Designing an antibody Fv against a Mycobacterium ulcerans group erythronolide synthase

The starting design is an antibody Fv modelled against a helix-and-loop surface from erythronolide synthase, modules 5 and 6, of the Mycobacterium ulcerans group. All structures and binding outcomes here are computed, not measured.

Target: MMGAGLSNIDSGELDERQLADWLIGKVGLYLNMSPGSVDVDLPLPECGIDSAMSLSLCADLQREHGIEADATIVWDYPTIRAMAAHLMSGEF

Starting design: VH: EVQLVQSGAEVKKPGESLKISCKGSGYKYVFTLDGWVRQMPGKGLEWMGMIFPSDGGAYYSEKFKVQVTISADKSISTAYLQWSSLKASDTAMYYCARPPVELDGNHFYWGQGTLVTVSS VL: DIVMTQTPLSLSVTPGQPASISCRSSQSLLASNGKNMLHWYLQKPGQSPQLLIYEASNRASGVPDRFSGSGSGTDFTLKISRVEAEDVGVYYCMQDLQLLPTFGQGTKVEIK

The two are predicted to dock like this:
Amino acid sequence: MMGAGLSNIDSGELDERQLADWLIGKVGLYLNMSPGSVDVDLPLPECGIDSAMSLSLCADLQREHGIEADATIVWDYPTIRAMAAHLMSGEF
Amino acid sequence: EVQLVQSGAEVKKPGESLKISCKGSGYKYVFTLDGWVRQMPGKGLEWMGMIFPSDGGAYYSEKFKVQVTISADKSISTAYLQWSSLKASDTAMYYCARPPVELDGNHFYWGQGTLVTVSS
Amino acid sequence: DIVMTQTPLSLSVTPGQPASISCRSSQSLLASNGKNMLHWYLQKPGQSPQLLIYEASNRASGVPDRFSGSGSGTDFTLKISRVEAEDVGVYYCMQDLQLLPTFGQGTKVEIK
Repeated sequence: MMGAGLSNIDSGELDERQLADWLIGKVGLYLNMSPGSVDVDLPLPECGIDSAMSLSLCADLQREHGIEADATIVWDYPTIRAMAAHLMSGEF
Repeated sequence: EVQLVQSGAEVKKPGESLKISCKGSGYKYVFTLDGWVRQMPGKGLEWMGMIFPSDGGAYYSEKFKVQVTISADKSISTAYLQWSSLKASDTAMYYCARPPVELDGNHFYWGQGTLVTVSS
Repeated sequence: DIVMTQTPLSLSVTPGQPASISCRSSQSLLASNGKNMLHWYLQKPGQSPQLLIYEASNRASGVPDRFSGSGSGTDFTLKISRVEAEDVGVYYCMQDLQLLPTFGQGTKVEIK
């Protein structure tokens, strides 16, 4: 509902690099990994991201950026780089 | 250029409250983690905790979890370390630091330090 | 918590002589991205810590080539091929594998 696009993002001008940095931070928090140890090109399920964490990620995307994402996003766009690119393409 | 600028030195008495700050610039603050490091006089460096300003979550080492509060005001790109009641044993140098991220060139950034002196 | 153990805790060195500092972690610091998440810092008297070596073996910008780092997994070494007067200070290893880093105890390097 409030996530029907990027209209509710607090920063207004989120770019792909900023979203990738945010994803790096979130994945680190979920997995107890430092940002520097997170591989932006390694599939997230192989890093240990599970379905519960994927749901948390989707909730955080909506809450913090106003982005509505399908709970399957971790499998459909399974790297941080791919996910950031997809979410910024405007086709979701 | 990434910079972390800390508030100035403090001289306090036991029992007083204190909040020191670390202002980040040169990056989008809400998208990274920032942390605090303590160095007691003549002692080594110890990580106290981290904050992710986007969700407001602070993550503490067990040693410091009850002793301090880490917070952030993302609107001004500032993290805080605060005590509700200072003790003489809180006398130390406090650094803020930002751990590296891959897309930011994997550089650690450190503030200049804030000396806190707590004495009667 | 990952425990970082440095040896020795103190060195007294004649200028021009080599120095070697060992750092051992309680678990492997090899991250899934292939990097050893171990960094070396120097804190000169009265200064903030400064990065010397990142990811076990890479010299930070401006660090002289007399400093080198090596090791993998749980055992890491910092070497100074010829200690100079400006190298005085405390050397720390630090793991940055997990969300919250941890430091070794520090190795104080003094001129004899």

Binder residues carry H: or L: for the heavy or light chain, and target residues have no prefix. Numbering runs sequentially along each chain.

The heavy chain covers the helices, with H:F31 against W22, H:F52 over G25, K26 and L29, and H:D55 forming a salt bridge with K26. The light chain's CDR-L1 and CDR-L3 hold the stretch from N32 to D39. Each variant is built on the best design so far, called the template.

1. H:L33I/L:M37S changes a CDR-H1 leucine resting on P35 and a CDR-L1 methionine lying across G36 and S37. In models of the complex, the variant binds far less favorably than the template and is dropped. H:I33 still meets P35 and L:S37 hydrogen-bonds to target S37, but the Fv shifts, and H:F52 and H:S54 lose W22. The new polar contacts apparently cannot repay the lost fit.

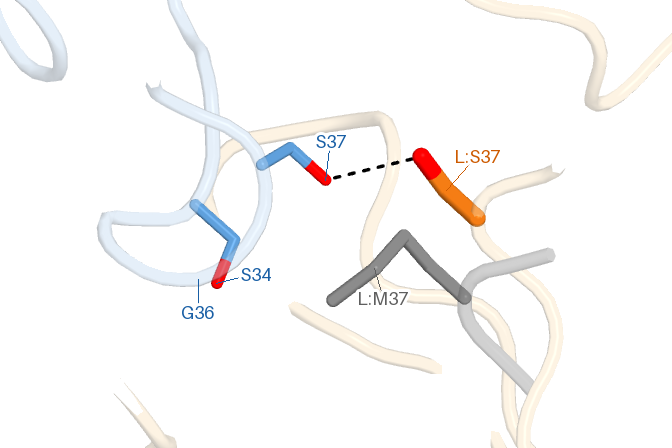
L:M37S near target S34, G36 and S37, with the old side chain gray, the new one orange and target residues blue. In every panel, a dashed line is a polar contact in that particular model; the description keeps to bonds found in a majority of the models.

2. H:E102D/L:L99D shortens a CDR-H3 acid near D39 and puts a charge on the CDR-L3 position touching L29 and N32. The pair is predicted to make the binder far inferior to the template, which stays. No reliable pose emerges, so contacts cannot explain it, though aspartate is plausibly a poor partner for nonpolar L29.

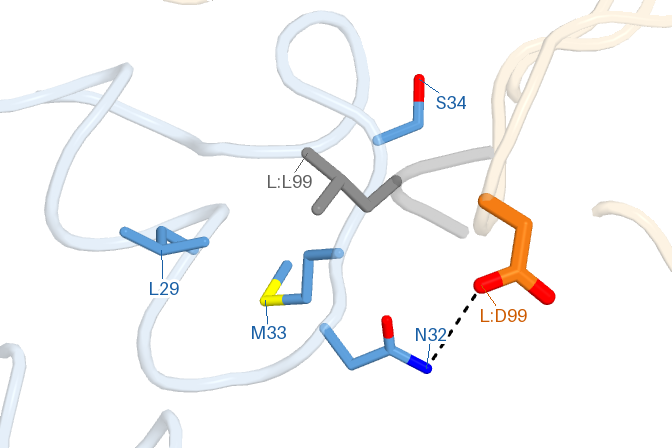
L:L99D beside target L29, N32, M33 and S34.

3. H:F31S/L:M37H replaces the ring nestled among L14, Q18, W22 and H65, along with the methionine over G36 and S37. The computed result is a loss relative to the template, so neither is kept. L:H37 retains both contacts, while H:S31 reaches only W22. Lost aromatic packing is the likelier cause, although L:N33 also gives up a hydrogen bond.

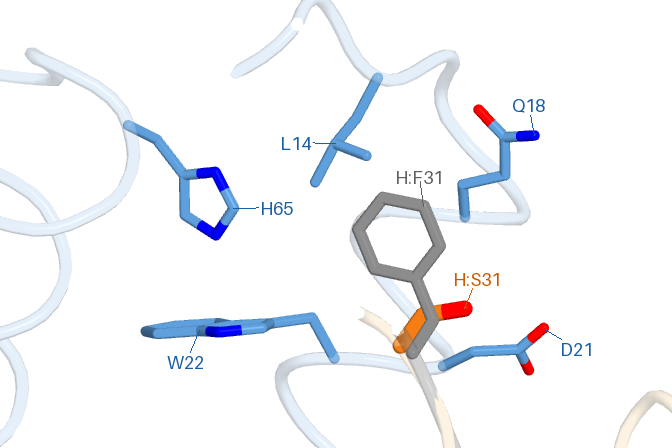
H:F31S among target L14, Q18, W22 and H65.

4. H:F31L/H:D55L/H:Y59F/L:L99F alters that same ring, the acid paired with K26, and two residues leaning on L29. The prediction is a large setback, and the template stands. The complex has no dependable arrangement. Losing the salt bridge or crowding L29 could be responsible, but the substitutions cannot be separated.

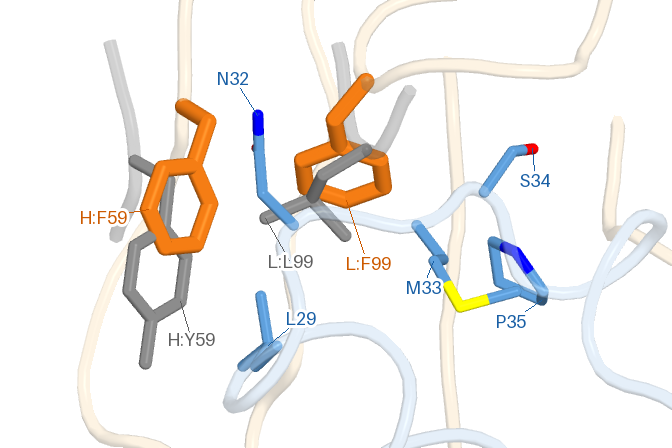
L:L99F and H:Y59F around target L29, N32 and M33.

5. H:F31L/H:P100I/L:A31R/L:K35R changes the ring on W22, a proline whose backbone bonds to G36, an alanine against S37 and a lysine grazing G36. Basically, this pushes predicted binding sharply downward, and the set is discarded. The placement is too uncertain to read contacts from, though arginine may be too bulky for the alanine's spot.

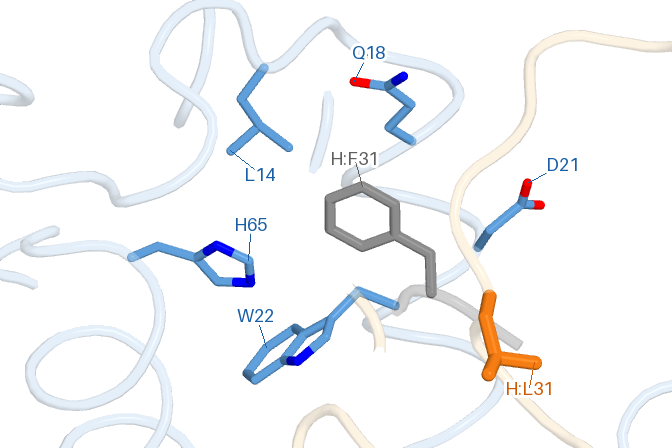
H:F31L laid onto the template's pose, near target L14, Q18, W22 and H65.

6. H:V30I/L:L97F enlarges a CDR-H1 valine with no lasting contact and a CDR-L3 leucine whose backbone bonds to S34 and S37. The modelled variant binds more favorably and becomes the template. L:F97 keeps those bonds and adds another to S34, while H:K28 leaves Q18 and L:N33 loses its bond to S37. Better seating of the CDR-L3 backbone may explain the gain, but neither substitution is tested alone.

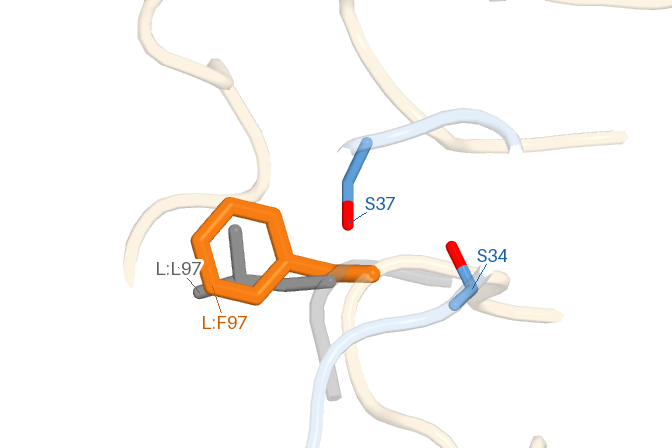
L:L97F next to target S34 and S37.

7. H:F31Y/H:E102T/H:L103I/H:H107L adds a hydroxyl to the ring on W22 and changes three CDR-H3 residues, the first two skimming R17 and the third without a regular partner. The binder is expected to be about on par with the template, which is retained. H:Y31 keeps L14, Q18 and W22 but loses H65, while H:I103 picks up V40. Tyrosine seems able to do most of phenylalanine's job.

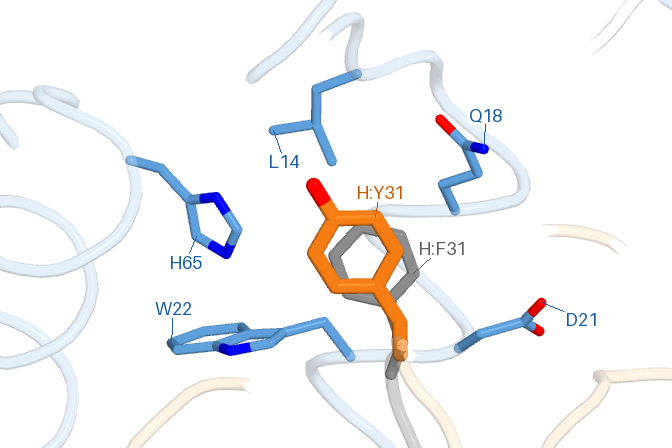
H:F31Y among target L14, Q18, W22 and H65.

8. H:E102Q/L:N33Q neutralizes the acid brushing R17 and D21 and lengthens the asparagine that bonds to the G36 backbone and touches D39. Predicted binding comes out near parity, so the template is unchanged. H:Q102 rests on I24, and L:Q33 reproduces the asparagine's contacts, probably because the amide is preserved.

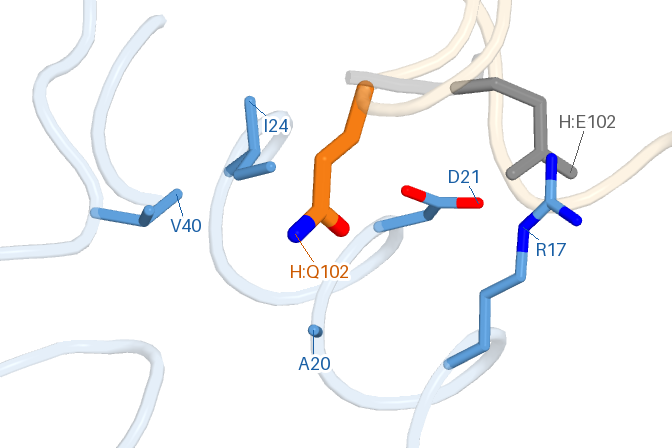
H:E102Q near target R17, D21 and I24.

9. L:A31Q/L:K35S replaces the CDR-L1 alanine against S37 and the lysine at the edge of G36. In sum, it is a large predicted setback and is not kept. L:Q31 hydrogen-bonds to S37 and L:S35 has no stable contact, while L:N33 loses G36 and D39 and L:F97 loses its backbone pairing with S34. The longer glutamine may pry its neighbors out of register.

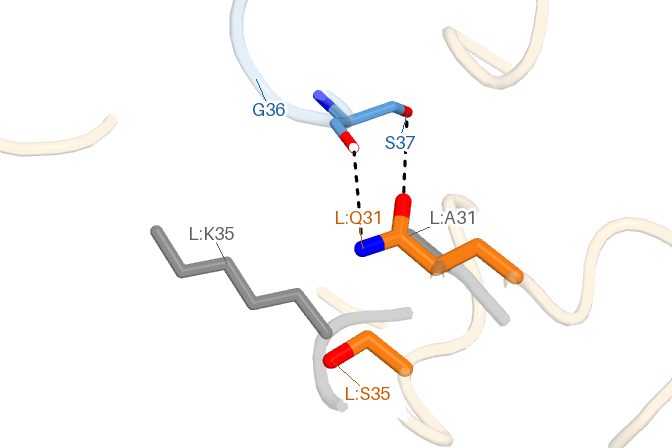
L:A31Q and L:K35S beside target G36 and S37.

10. H:S54T/L:M37N changes the CDR-H2 serine bonded to W22 and E64 and the methionine covering G36 and S37. This drives computed binding steeply downward, leaving the template in place. H:T54 keeps only E64, and L:N37 bonds to S37 but leaves G36. Nearby bonds to the G36 and S34 backbones also go. As in variant 1, a short polar residue seems a poor substitute for methionine, though threonine may share the blame.

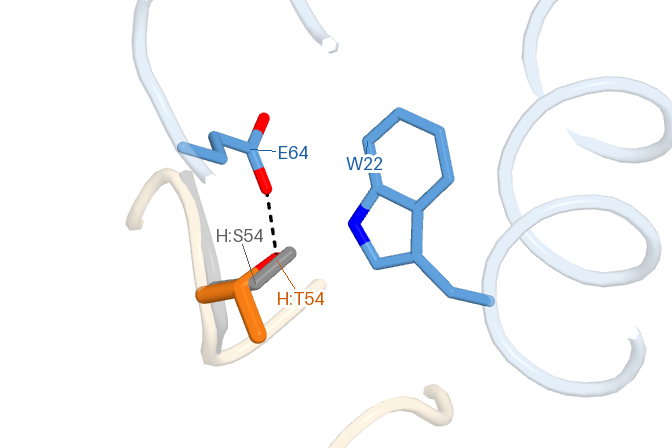
H:S54T with target W22 and E64.

11. H:F52D/H:E102S puts an acid in place of the ring over G25, K26 and L29, and shrinks the glutamate near R17 and D21. In the modelled complex, the variant binds more favorably and takes over as the template. H:D52 forms a salt bridge with K26 and still touches L29, despite sitting near E64, while H:S102 only grazes D21. The Fv shifts, bringing H:I30 onto Q18, D21 and W22 as H:F31 leaves L14, Q18 and H65. The gain could come from the charge pair or the reseating.

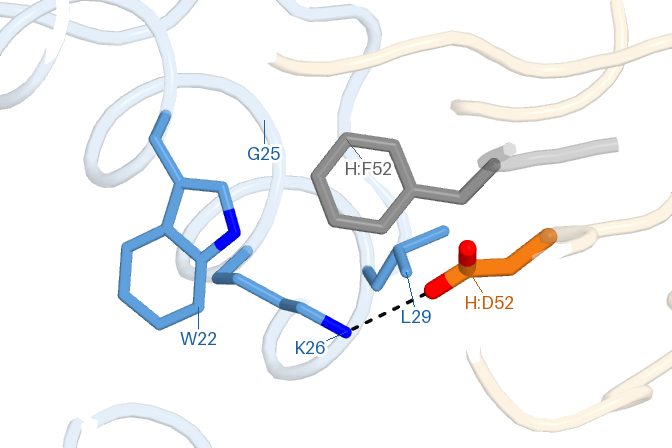
H:F52D against target W22, G25, K26 and L29.

12. H:S54D/H:L103Y/L:S32Y/L:L99Y replaces, in order, a serine now bonded to K26, R63 and E64, a leucine against R17, I24 and V40, a serine bonded to D39, and the leucine on L29, N32 and M33. The binder is predicted to be far inferior, and the template holds. In a shifted pose, H:D54 pairs with K26 but lies against like-charged E64, and the tyrosines lose V40, D39 and M33, respectively. Repulsion and bulk may both contribute.

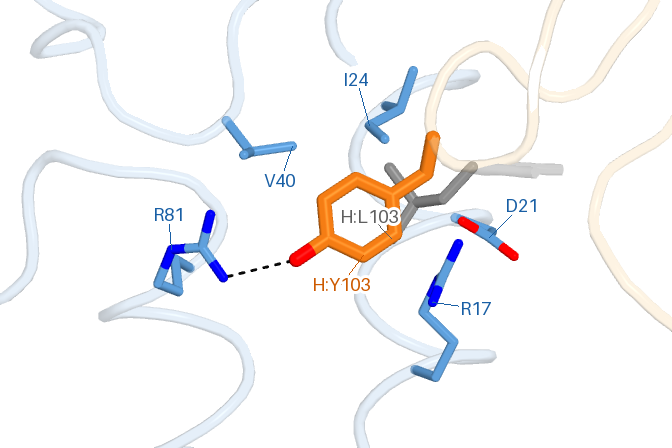
H:L103Y near target R17, D21, I24 and V40.

13. H:P100G/H:S102N/L:F97Y/L:L99F changes two CDR-H3 residues with little or no contact, the phenylalanine bonded through its backbone to S34 and S37, and the leucine on L29, N32 and M33. The computed result is a large loss, and nothing carries forward. L:Y97 keeps its bonds, but L:F99 loses M33, and bonds from L:S32 to D39 and L:D96 to S34 disappear. A poorly fitting ring at L:99 or a loop loosened by glycine could explain it.

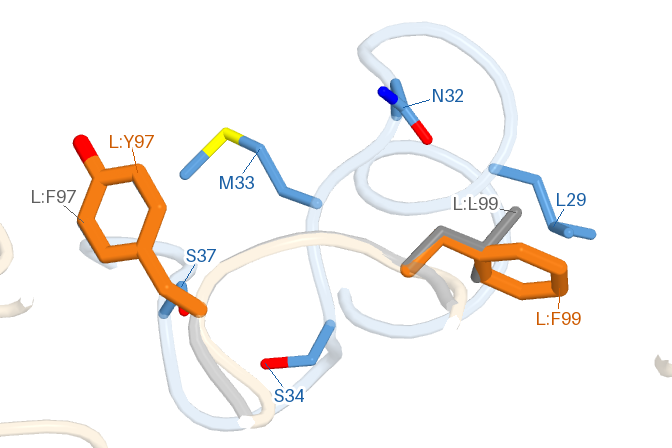
L:L99F and L:F97Y along target L29, N32, M33, S34 and S37.

14. H:S54T/H:Y59I puts branched residues in place of the serine bonded to K26, R63 and E64 and the tyrosine on L29. The predicted verdict is a setback, so the template remains. H:T54 touches E64 without those hydrogen bonds, and H:I59 no longer holds L29. As in variant 10, threonine's extra methyl may disturb the hydroxyl's placement.

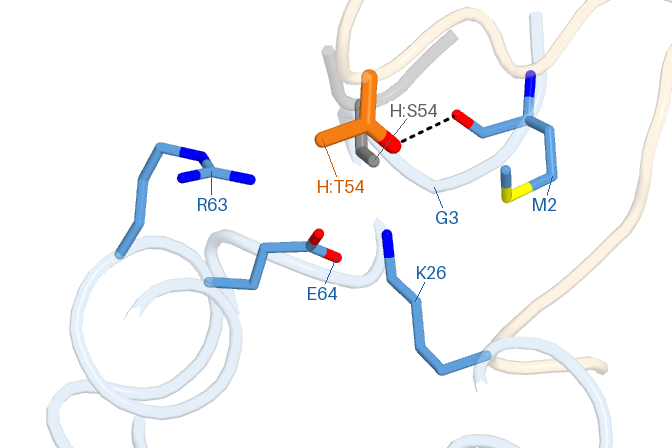
H:S54T near target K26, R63 and E64.

15. L:N33D/L:L99K introduces charges at the asparagine bonded to the G36 and V38 backbones beside D39, and at the leucine on L29, N32 and M33. Expected binding drops a long way, and the pair is set aside. No trustworthy pose is available. Plausibly, aspartate repels D39 and cannot donate a side-chain hydrogen bond, while lysine suits L29 no better than aspartate does in variant 2.

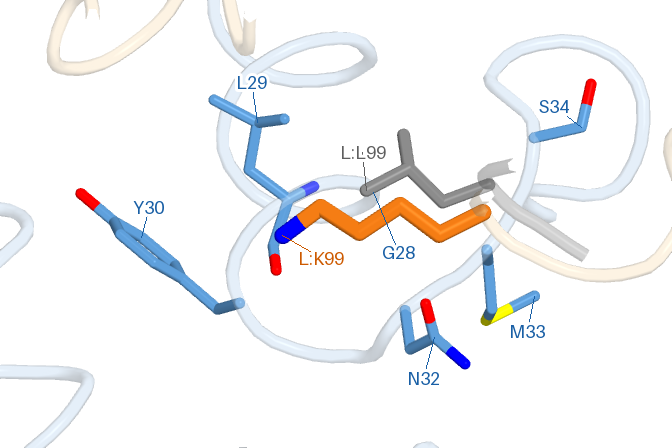
L:L99K laid onto the template's pose, near target L29, N32 and M33.

16. H:I30Y/H:D52F/H:P99Q/H:H107L replaces the isoleucine among L14, Q18, D21, W22 and H65, returns the K26-paired acid to phenylalanine, and changes two CDR-H3 residues lacking persistent contacts. The variant is modelled to bind more favorably and becomes the template. The pose shifts, with H:Y30 reaching I9, H:F52 covering G25, K26 and L29, and H:Q99 and H:L33 meeting P35. H:L107 has no regular partner. Broader packing may outweigh the lost salt bridge, and given variant 11, the preference at H:52 probably depends on its neighbors and the pose.

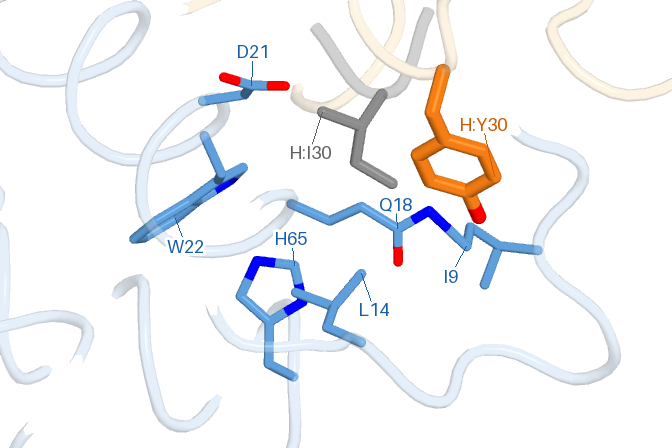
H:I30Y with target I9, L14, Q18 and W22.

17. H:Y30G/H:F31Y removes the side chain on I9 and adds a hydroxyl to the ring against L14, Q18, D21 and W22. The binder is predicted to be roughly level with the template, which is kept. H:G30 only brushes I9, and H:Y31 holds D21 and W22. This suggests that the I9 contact is dispensable while an aromatic ring stays on W22.

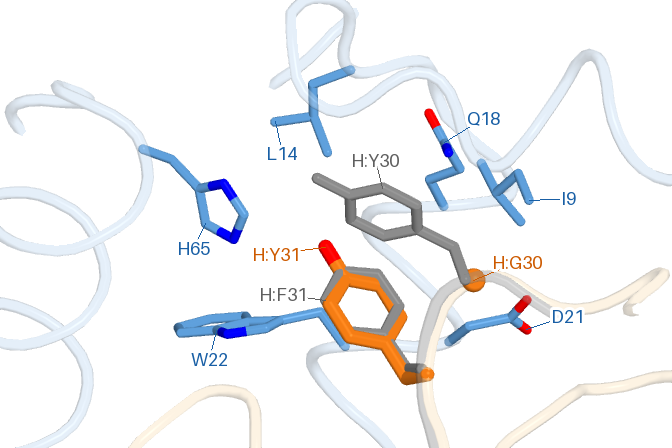
H:F31Y and H:Y30G near target I9, D21 and W22.

The best design overall is variant 16, predicted to bind far better than the start. It carries H:V30Y/H:P99Q/H:E102S/H:H107L/L:L97F.

Final design: VH: EVQLVQSGAEVKKPGESLKISCKGSGYKYYFTLDGWVRQMPGKGLEWMGMIFPSDGGAYYSEKFKVQVTISADKSISTAYLQWSSLKASDTAMYYCARQPVSLDGNLFYWGQGTLVTVSS VL: DIVMTQTPLSLSVTPGQPASISCRSSQSLLASNGKNMLHWYLQKPGQSPQLLIYEASNRASGVPDRFSGSGSGTDFTLKISRVEAEDVGVYYCMQDFQLLPTFGQGTKVEIK

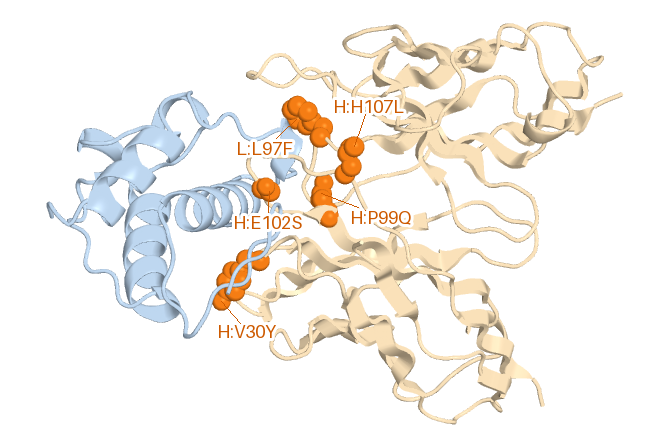
The whole final complex, with the target pale blue, the binder pale orange and side chains that differ from the start as orange spheres.

On the target's helices, the predictions favor an aromatic residue at H:31 against W22, serine at H:54 bonding to W22 and E64, an acid at H:55 for K26, and tyrosine at H:59 on L29. H:52 takes phenylalanine in the best pose, with aspartate workable in another. In CDR-H3, the best model has nonpolar H:V101 and H:L103 on I24, polar H:S102 and H:D104 engaging R17, and H:Q99 on P35.

Along N32 to D39, they favor a small residue at L:31, serine at L:32, an amide at L:33, methionine at L:37, intact backbone bonds from L:96 and L:97 to S34, and leucine at L:99. They disfavor charged or aromatic residues at L:99, short polar ones at L:37, long ones at L:31, threonine or aspartate at H:54, and loss of the ring at H:31. Because substitutions always come in groups, these preferences are inferences, firmest where several variants agree.